A binder for the DNA polymerase beta domain protein region from the TACK group of archaea faces a mixed chemical problem. The site combines oily side chains, which favor burial, with charged ones, which need water or a polar partner.

Target sequence: MGEKTFEKSWARVVEEVVRRISAKFPQIEAVVVFGSWSRGRGGEWSDIDILIVVDEAEKYGVLERFAIATELGVRGTDIFIYSYREVESMAKKGNPLVLSALIEGIKIISSERIERLSRDIAKLYTRTRRMWKRLDSP

Starting binder, 67 residues: MISNSEGIKLLRVALKKFMKFYSDEDEFYDLVSYIADAFVEELGVNEEDAKEEIDKVMEEFKEYLKQ

All structures and binding effects here are computed, not measured. Each round makes substitutions in the template, the best binder so far.

## Round 1

Problem: Binder Phe18, in helix 1, rests against target Phe66, Phe80 and Leu97. Is p.Phe18Ile likely to make the binder stickier?

Solution: No, likely much less sticky. No reliable pose emerges. A shorter, branched side chain probably cannot fill this aromatic patch.

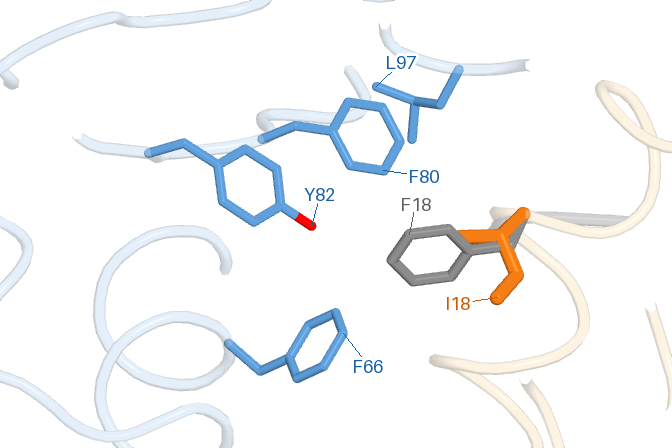
Binder p.Phe18Ile near target Phe66, Phe80 and Leu97, with the old side chain gray, the new orange and target residues blue. Throughout, dashed lines are the polar contacts of just the one model drawn; the text goes by what most predictions agree on, which may be fewer bonds.

## Round 2

Problem: Predict how p.Phe18Leu, at the same patch, affects target engagement.

Solution: Probably far weaker engagement, again without a dependable pose. Moving the branch does not help, suggesting that the ring matters.

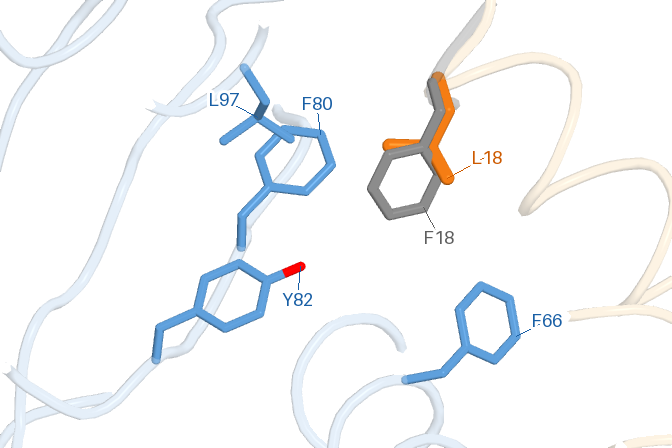
Binder p.Phe18Leu near target Phe66, Phe80 and Leu97.

## Round 3

Problem: Binder Lys17 touches target Asp78 and Phe80 and hydrogen-bonds to the Ile79 backbone; binder Leu43, in helix 2, meets target Leu63. Is binding lower or higher after p.Lys17Phe + p.Leu43Tyr?

Solution: Much lower, as predicted, with placement uncertain. Phenylalanine cannot donate lysine's hydrogen bond, but either substitution could be responsible.

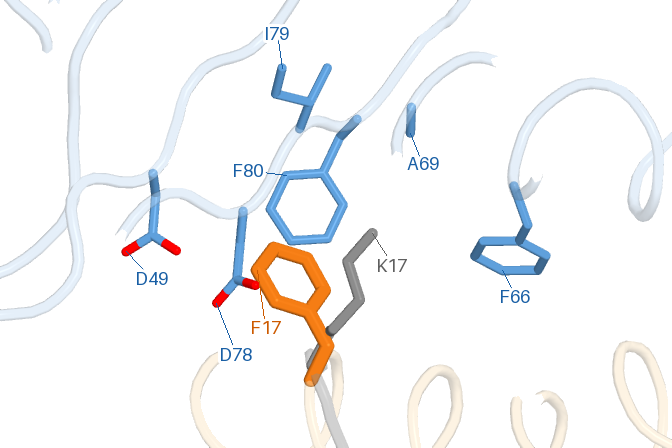
Binder p.Lys17Phe, overlaid on the earlier pose, near target Asp78, Ile79 and Phe80.

## Round 4

Problem: Binder Phe18 lies against target Phe66, Phe80 and Leu97. Is p.Phe18Tyr likely to add stickiness?

Solution: Yes, likely stickier, and Tyr18 enters the template. It keeps the ring and the same partners; the contacts do not explain the hydroxyl's benefit.

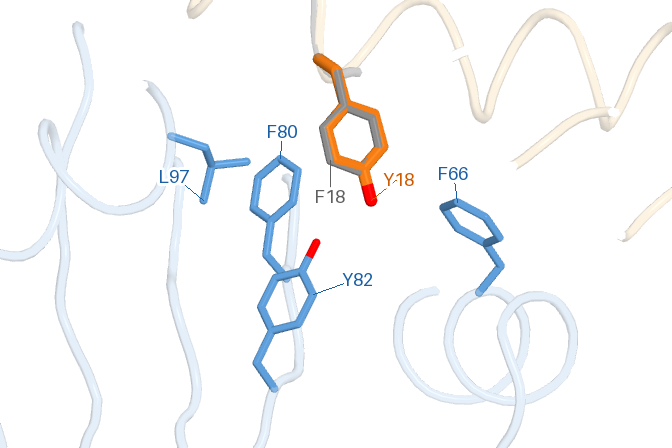
Binder p.Phe18Tyr near target Phe66, Phe80, Tyr82 and Leu97.

## Round 5

Problem: Binder Ala38, in helix 2, touches target Val62. Predict the consequence of p.Ala38Phe for engagement.

Solution: Probably far weaker engagement, with no trustworthy pose. The helices may sit too close to admit a ring.

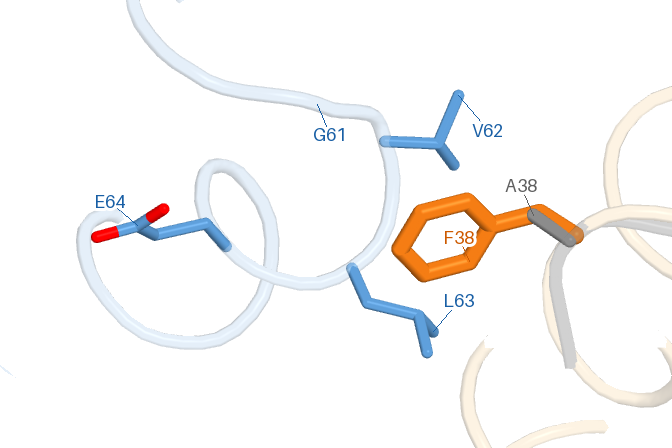
Binder p.Ala38Phe, overlaid on the earlier pose, near target Val62 and Leu63.

## Round 6

Problem: Binder loop residue Ser23 touches target Arg130, and binder Leu43 touches target Leu63. Does binding fall or rise after p.Ser23Asp + p.Leu43Trp?

Solution: Predicted binding falls sharply. Both contacts persist, while binder Asp23 adds target Met131 and binder Ala38 adds target Leu63. These contacts leave the loss unexplained.

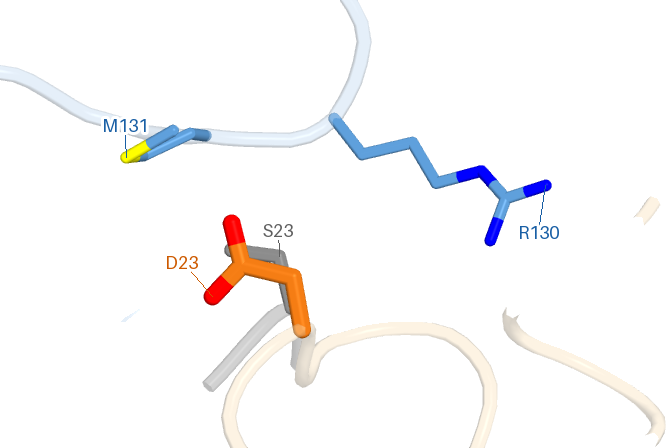
Binder p.Ser23Asp near target Arg130 and Met131.

## Round 7

Problem: Binder Lys17 now touches target Phe66 and Phe80 and bonds to the Ile79 backbone; binder Tyr18 covers the aromatic patch. Is p.Lys17Trp + p.Tyr18Phe likely to make a stickier binder?

Solution: No, likely much less sticky, and no pose is credible. Phe18 held a pose in the starting binder, making bulky Trp17 the likelier cause.

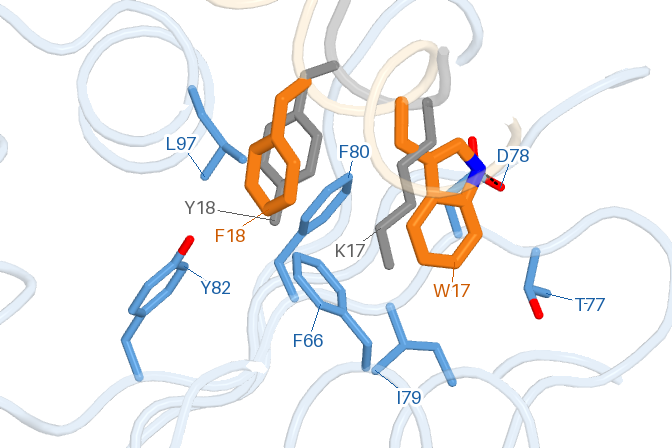
Binder p.Lys17Trp + p.Tyr18Phe near target Phe66, Ile79, Phe80 and Leu97.

## Round 8

Problem: Binder Lys20 forms a salt bridge with target Asp49; binder Tyr22 hydrogen-bonds to target Asn95 and touches Pro96. Predict engagement after p.Lys20Arg + p.Tyr22Trp.

Solution: Probably no change, so the template stays. Arg20 pairs with target Asp49 and Asp78, while Trp22 trades its hydrogen bond for packing along target Asn95, Pro96 and Leu97. Gains and losses may cancel.

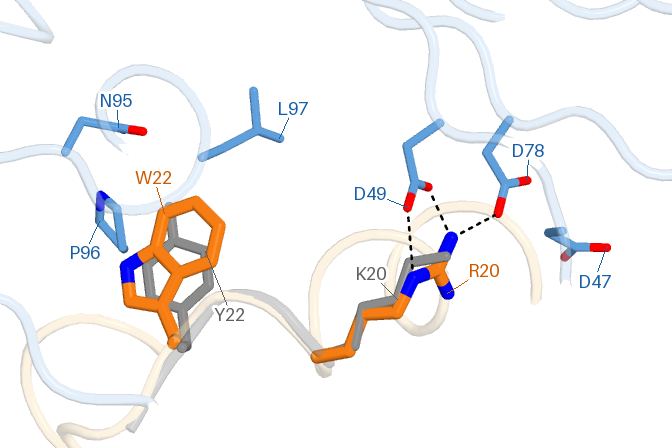
Binder p.Lys20Arg + p.Tyr22Trp near target Asp49, Asp78, Asn95 and Pro96.

## Round 9

Problem: Binder Ala38 and Glu42 meet target Val62 and Leu63, respectively. Is binding lower or higher after p.Ala38Met + p.Glu42Gln?

Solution: Lower, by prediction. Both keep their partners, and binder Ser23 gains target Met131. Methionine may crowd the helices, though its effect is not isolated.

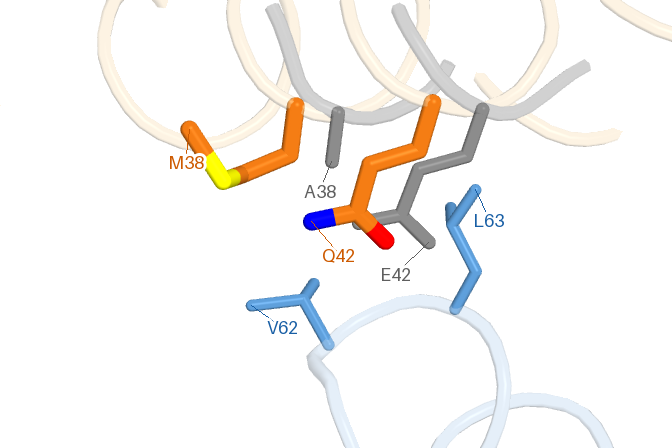
Binder p.Ala38Met + p.Glu42Gln near target Val62 and Leu63.

## Round 10

Problem: Binder Glu42 touches target Leu63; binder Tyr64, in helix 3, makes a backbone hydrogen bond with target Arg130. Is p.Glu42Asp + p.Tyr64Phe likely to add stickiness?

Solution: Yes, likely stickier, and both join the template. Asp42 only grazes target Leu63, Phe64 lies against target Arg130, and binder Ser23 reaches target Met131. Withdrawing a charge from leucine may help, but neither substitution earns separate credit.

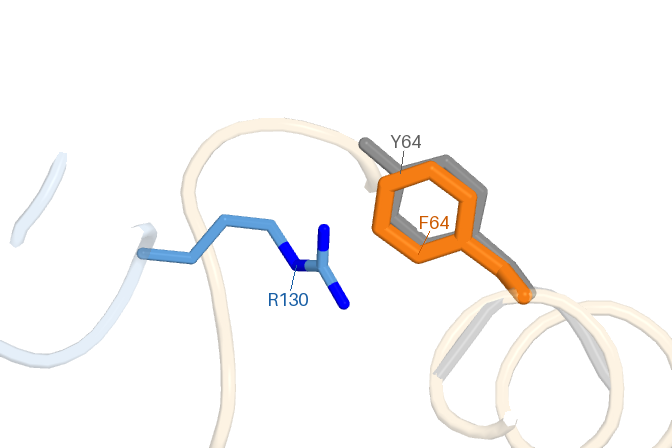
Binder p.Tyr64Phe near target Arg130.

## Round 11

Problem: Binder Ala14, in helix 1, touches target Phe66, and binder Ala38 touches target Val62. Predict engagement after p.Ala14Ser + p.Ala38Thr.

Solution: Probably unchanged; the template stands. Ser14 keeps its partner and Thr38 shifts to target Leu63. Such modest additions apparently fit.

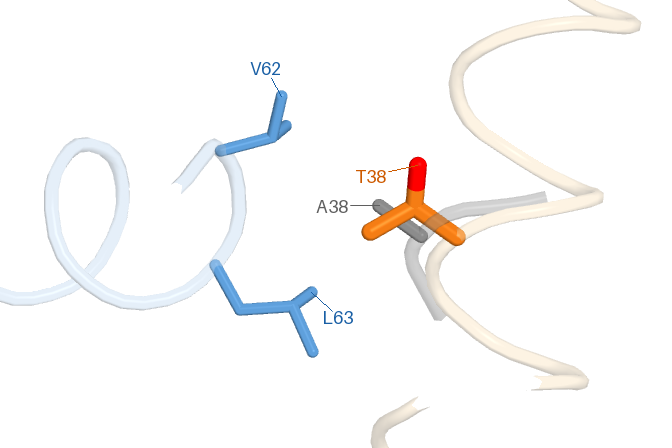
Binder p.Ala38Thr near target Val62 and Leu63.

## Round 12

Problem: Binder Lys20 pairs with target Asp49; binder Phe39, in helix 2, contacts target Leu63 and Phe66. Is binding lower or higher after p.Lys20Tyr + p.Phe39Tyr?

Solution: Predicted to be much lower, with no convincing pose. Losing the salt bridge, burying a hydroxyl, or both could be to blame.

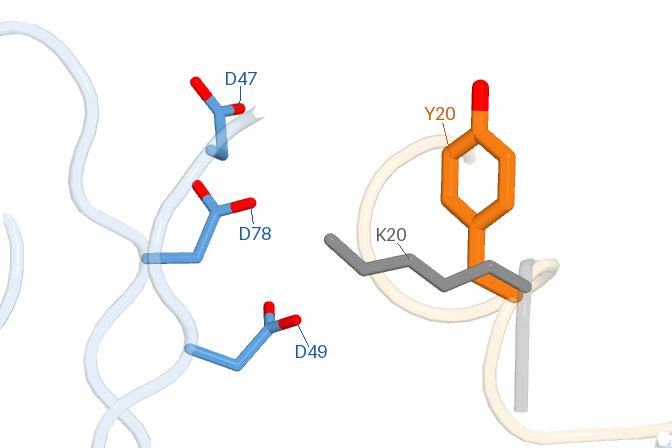
Binder p.Lys20Tyr, overlaid on the earlier pose, near target Asp47, Asp49 and Asp78.

## Round 13

Problem: Binder Phe21, in helix 1, nestles among target Phe34, Asp49, Phe80 and Leu97. Is p.Phe21Ile likely to make the binder stickier?

Solution: No, likely far less sticky. Ile21 swaps target Asp49 for Pro96. Binder Tyr18 gains a hydrogen bond to target Tyr82, but binder Ser23 and Leu43 lose target Met131 and Leu63, respectively. An underfilled pocket may shift the binder.

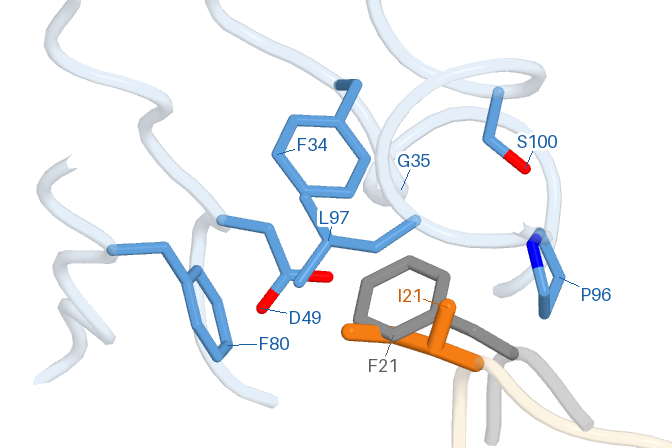
Binder p.Phe21Ile near target Phe34, Phe80, Pro96 and Leu97.

## Round 14

Problem: Binder Lys17 lies along target Phe66, Asp78 and Phe80; binder Tyr34, in helix 2, touches target Val62. Predict engagement after p.Lys17Met + p.Tyr34Phe.

Solution: Probably weaker. Both retain their partners, but binder Phe39 loses target Phe66. Removing the positive charge beside target Asp78 may hurt, as may the missing hydroxyl.

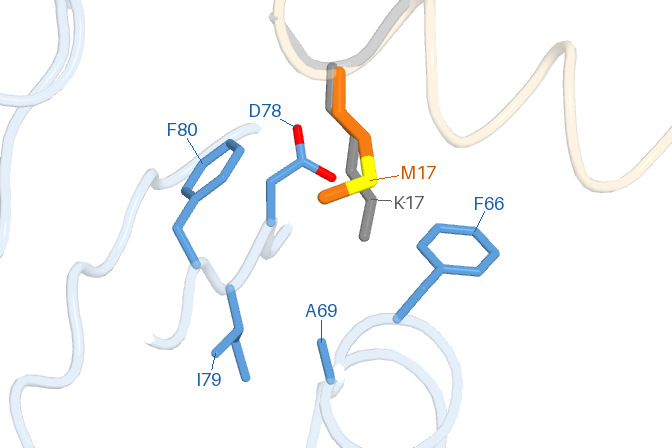
Binder p.Lys17Met near target Phe66, Asp78 and Phe80.

## Round 15

Problem: Binder Ala38 sits against target Val62. Is binding lower or higher after p.Ala38Val?

Solution: Neither; the prediction is essentially the same, so Ala38 stays. Valine adds target Leu63 while binder Leu43 loses it, perhaps an even exchange.

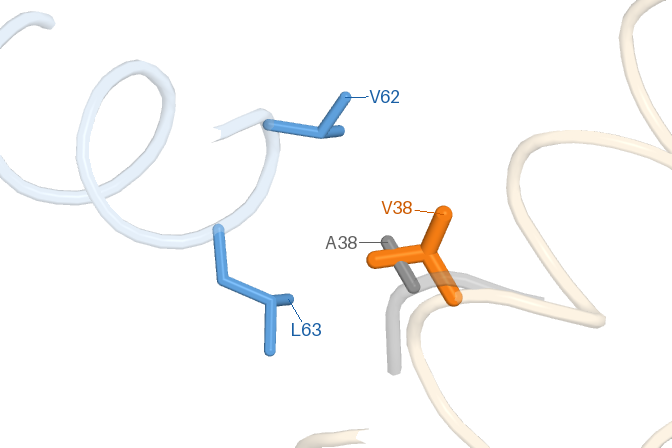
Binder p.Ala38Val near target Val62 and Leu63.

## Round 16

Problem: Binder Phe21 occupies the pocket by target Phe34, and binder Leu43 touches target Leu63. Is p.Phe21Trp + p.Leu43Asn likely to add stickiness?

Solution: No, likely unchanged, and neither is kept. Trp21 exchanges target Phe80 for Gly35 and Ser100. Asn43 makes no lasting contact and binder Ser23 loses target Met131, but binder Ile2 and Leu10 reach target Leu63. The pocket seems to accept a larger ring.

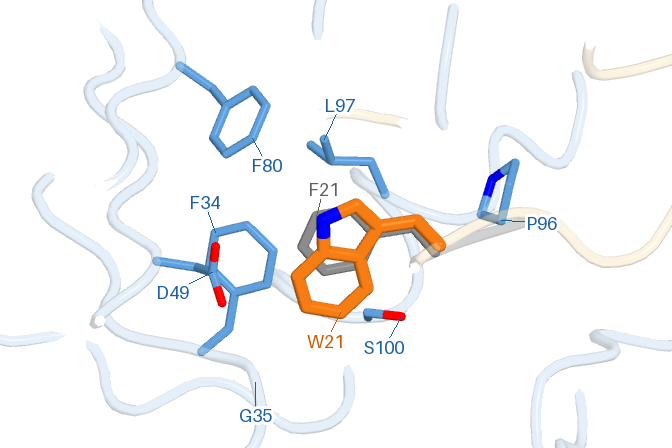
Binder p.Phe21Trp near target Phe34, Gly35, Leu97 and Ser100.

## Round 17

Problem: Binder Lys17 contacts target Phe66, Asp78 and Phe80. Predict engagement after p.Lys17Phe alone.

Solution: Probably far weaker, without a reliable pose. A rigid, uncharged ring apparently cannot replace flexible lysine, which could also account for round 3.

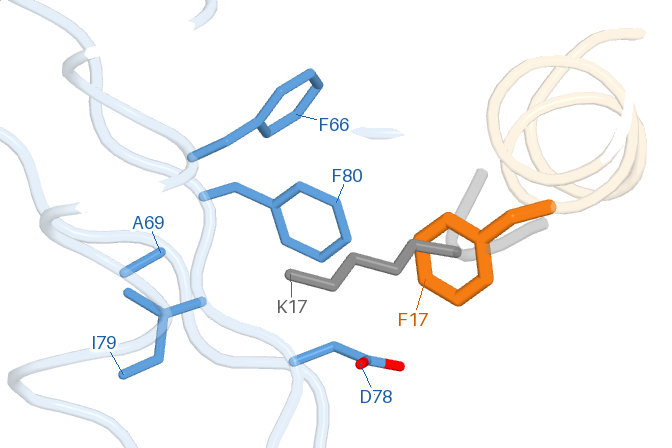
Binder p.Lys17Phe near target Phe66, Asp78 and Phe80.

## Round 18

Problem: Binder Phe21 touches target Phe34, Asp49, Phe80 and Leu97. Is binding lower or higher after p.Phe21Ala?

Solution: Much lower in the prediction. Ala21 retains only target Leu97 and adds a backbone hydrogen bond with target Asn95. Binder Lys17, Tyr22 and Ser23 each lose a partner, suggesting that the ring also positions its neighbors.

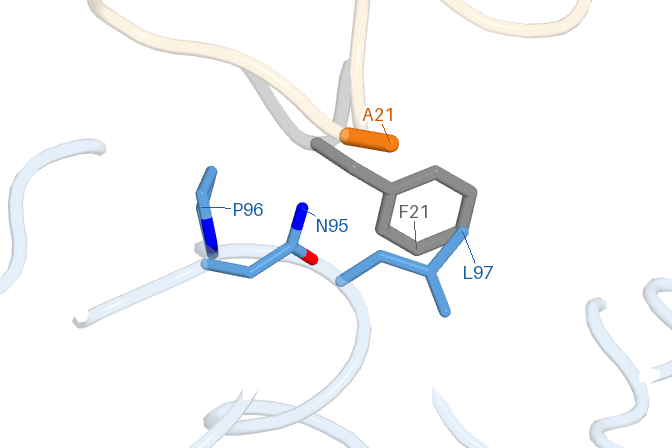
Binder p.Phe21Ala near target Asn95, Pro96 and Leu97, with the old binder overlaid on the new pose.

## Round 19

Problem: Binder Ala14 touches target Phe66. Is p.Ala14Gln likely to make the binder stickier?

Solution: Yes, likely much stickier, and Gln14 enters the template. It still meets target Phe66, while binder Lys17 gains a salt bridge with target Asp78, and binder Ala38 replaces Leu43 against target Leu63. The longer side chain may cover the ring better and reseat helix 1.

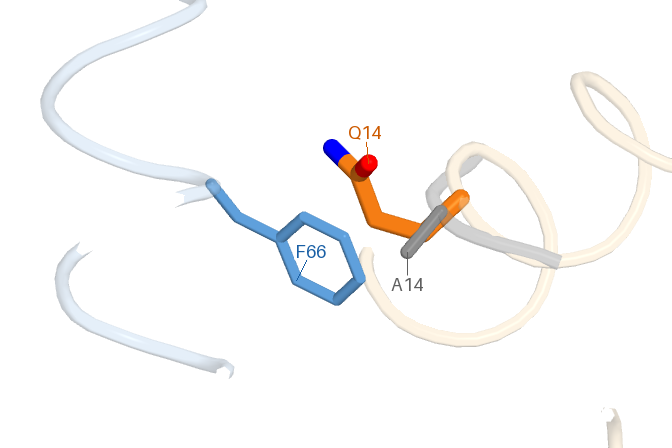
Binder p.Ala14Gln near target Phe66.

## What the target wants

The best design carries p.Ala14Gln + p.Phe18Tyr + p.Glu42Asp + p.Tyr64Phe. Its modelled interface is confident, and its predicted binding far exceeds the starting binder's.

Final sequence: MISNSEGIKLLRVQLKKYMKFYSDEDEFYDLVSYIADAFVEDLGVNEEDAKEEIDKVMEEFKEFLKQ

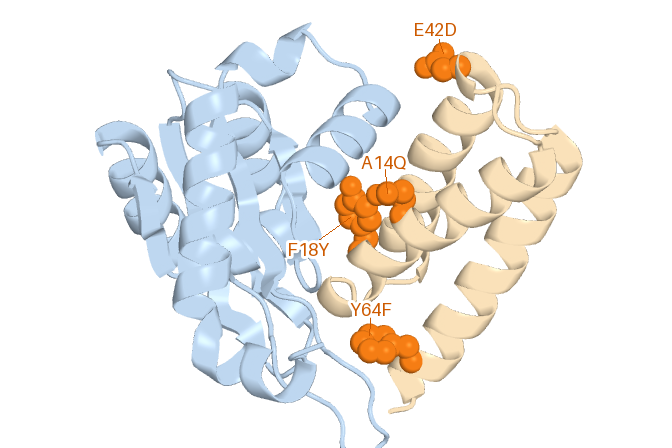
The final complex, with the target pale blue, the binder pale orange and side chains changed from the start as orange spheres.

The predictions favor aromatic rings at binder positions 18 and 21, tyrosine and phenylalanine respectively, against target Phe34, Phe66, Phe80 and Leu97. Around them, they favor glutamine at 14 on target Phe66, lysine at 17 beside target Asp78 and, less certainly, a positive charge at 20 for target Asp49. Binder helix 2 covers target Val62, Leu63 and Phe66 with Tyr34, Ile35, Phe39 and a small residue at 38. Binder Asp42 and Phe64 are supported only as a pair.

The predictions argue against aliphatic replacements at binder positions 18 and 21, rings at 17 and bulk at 38.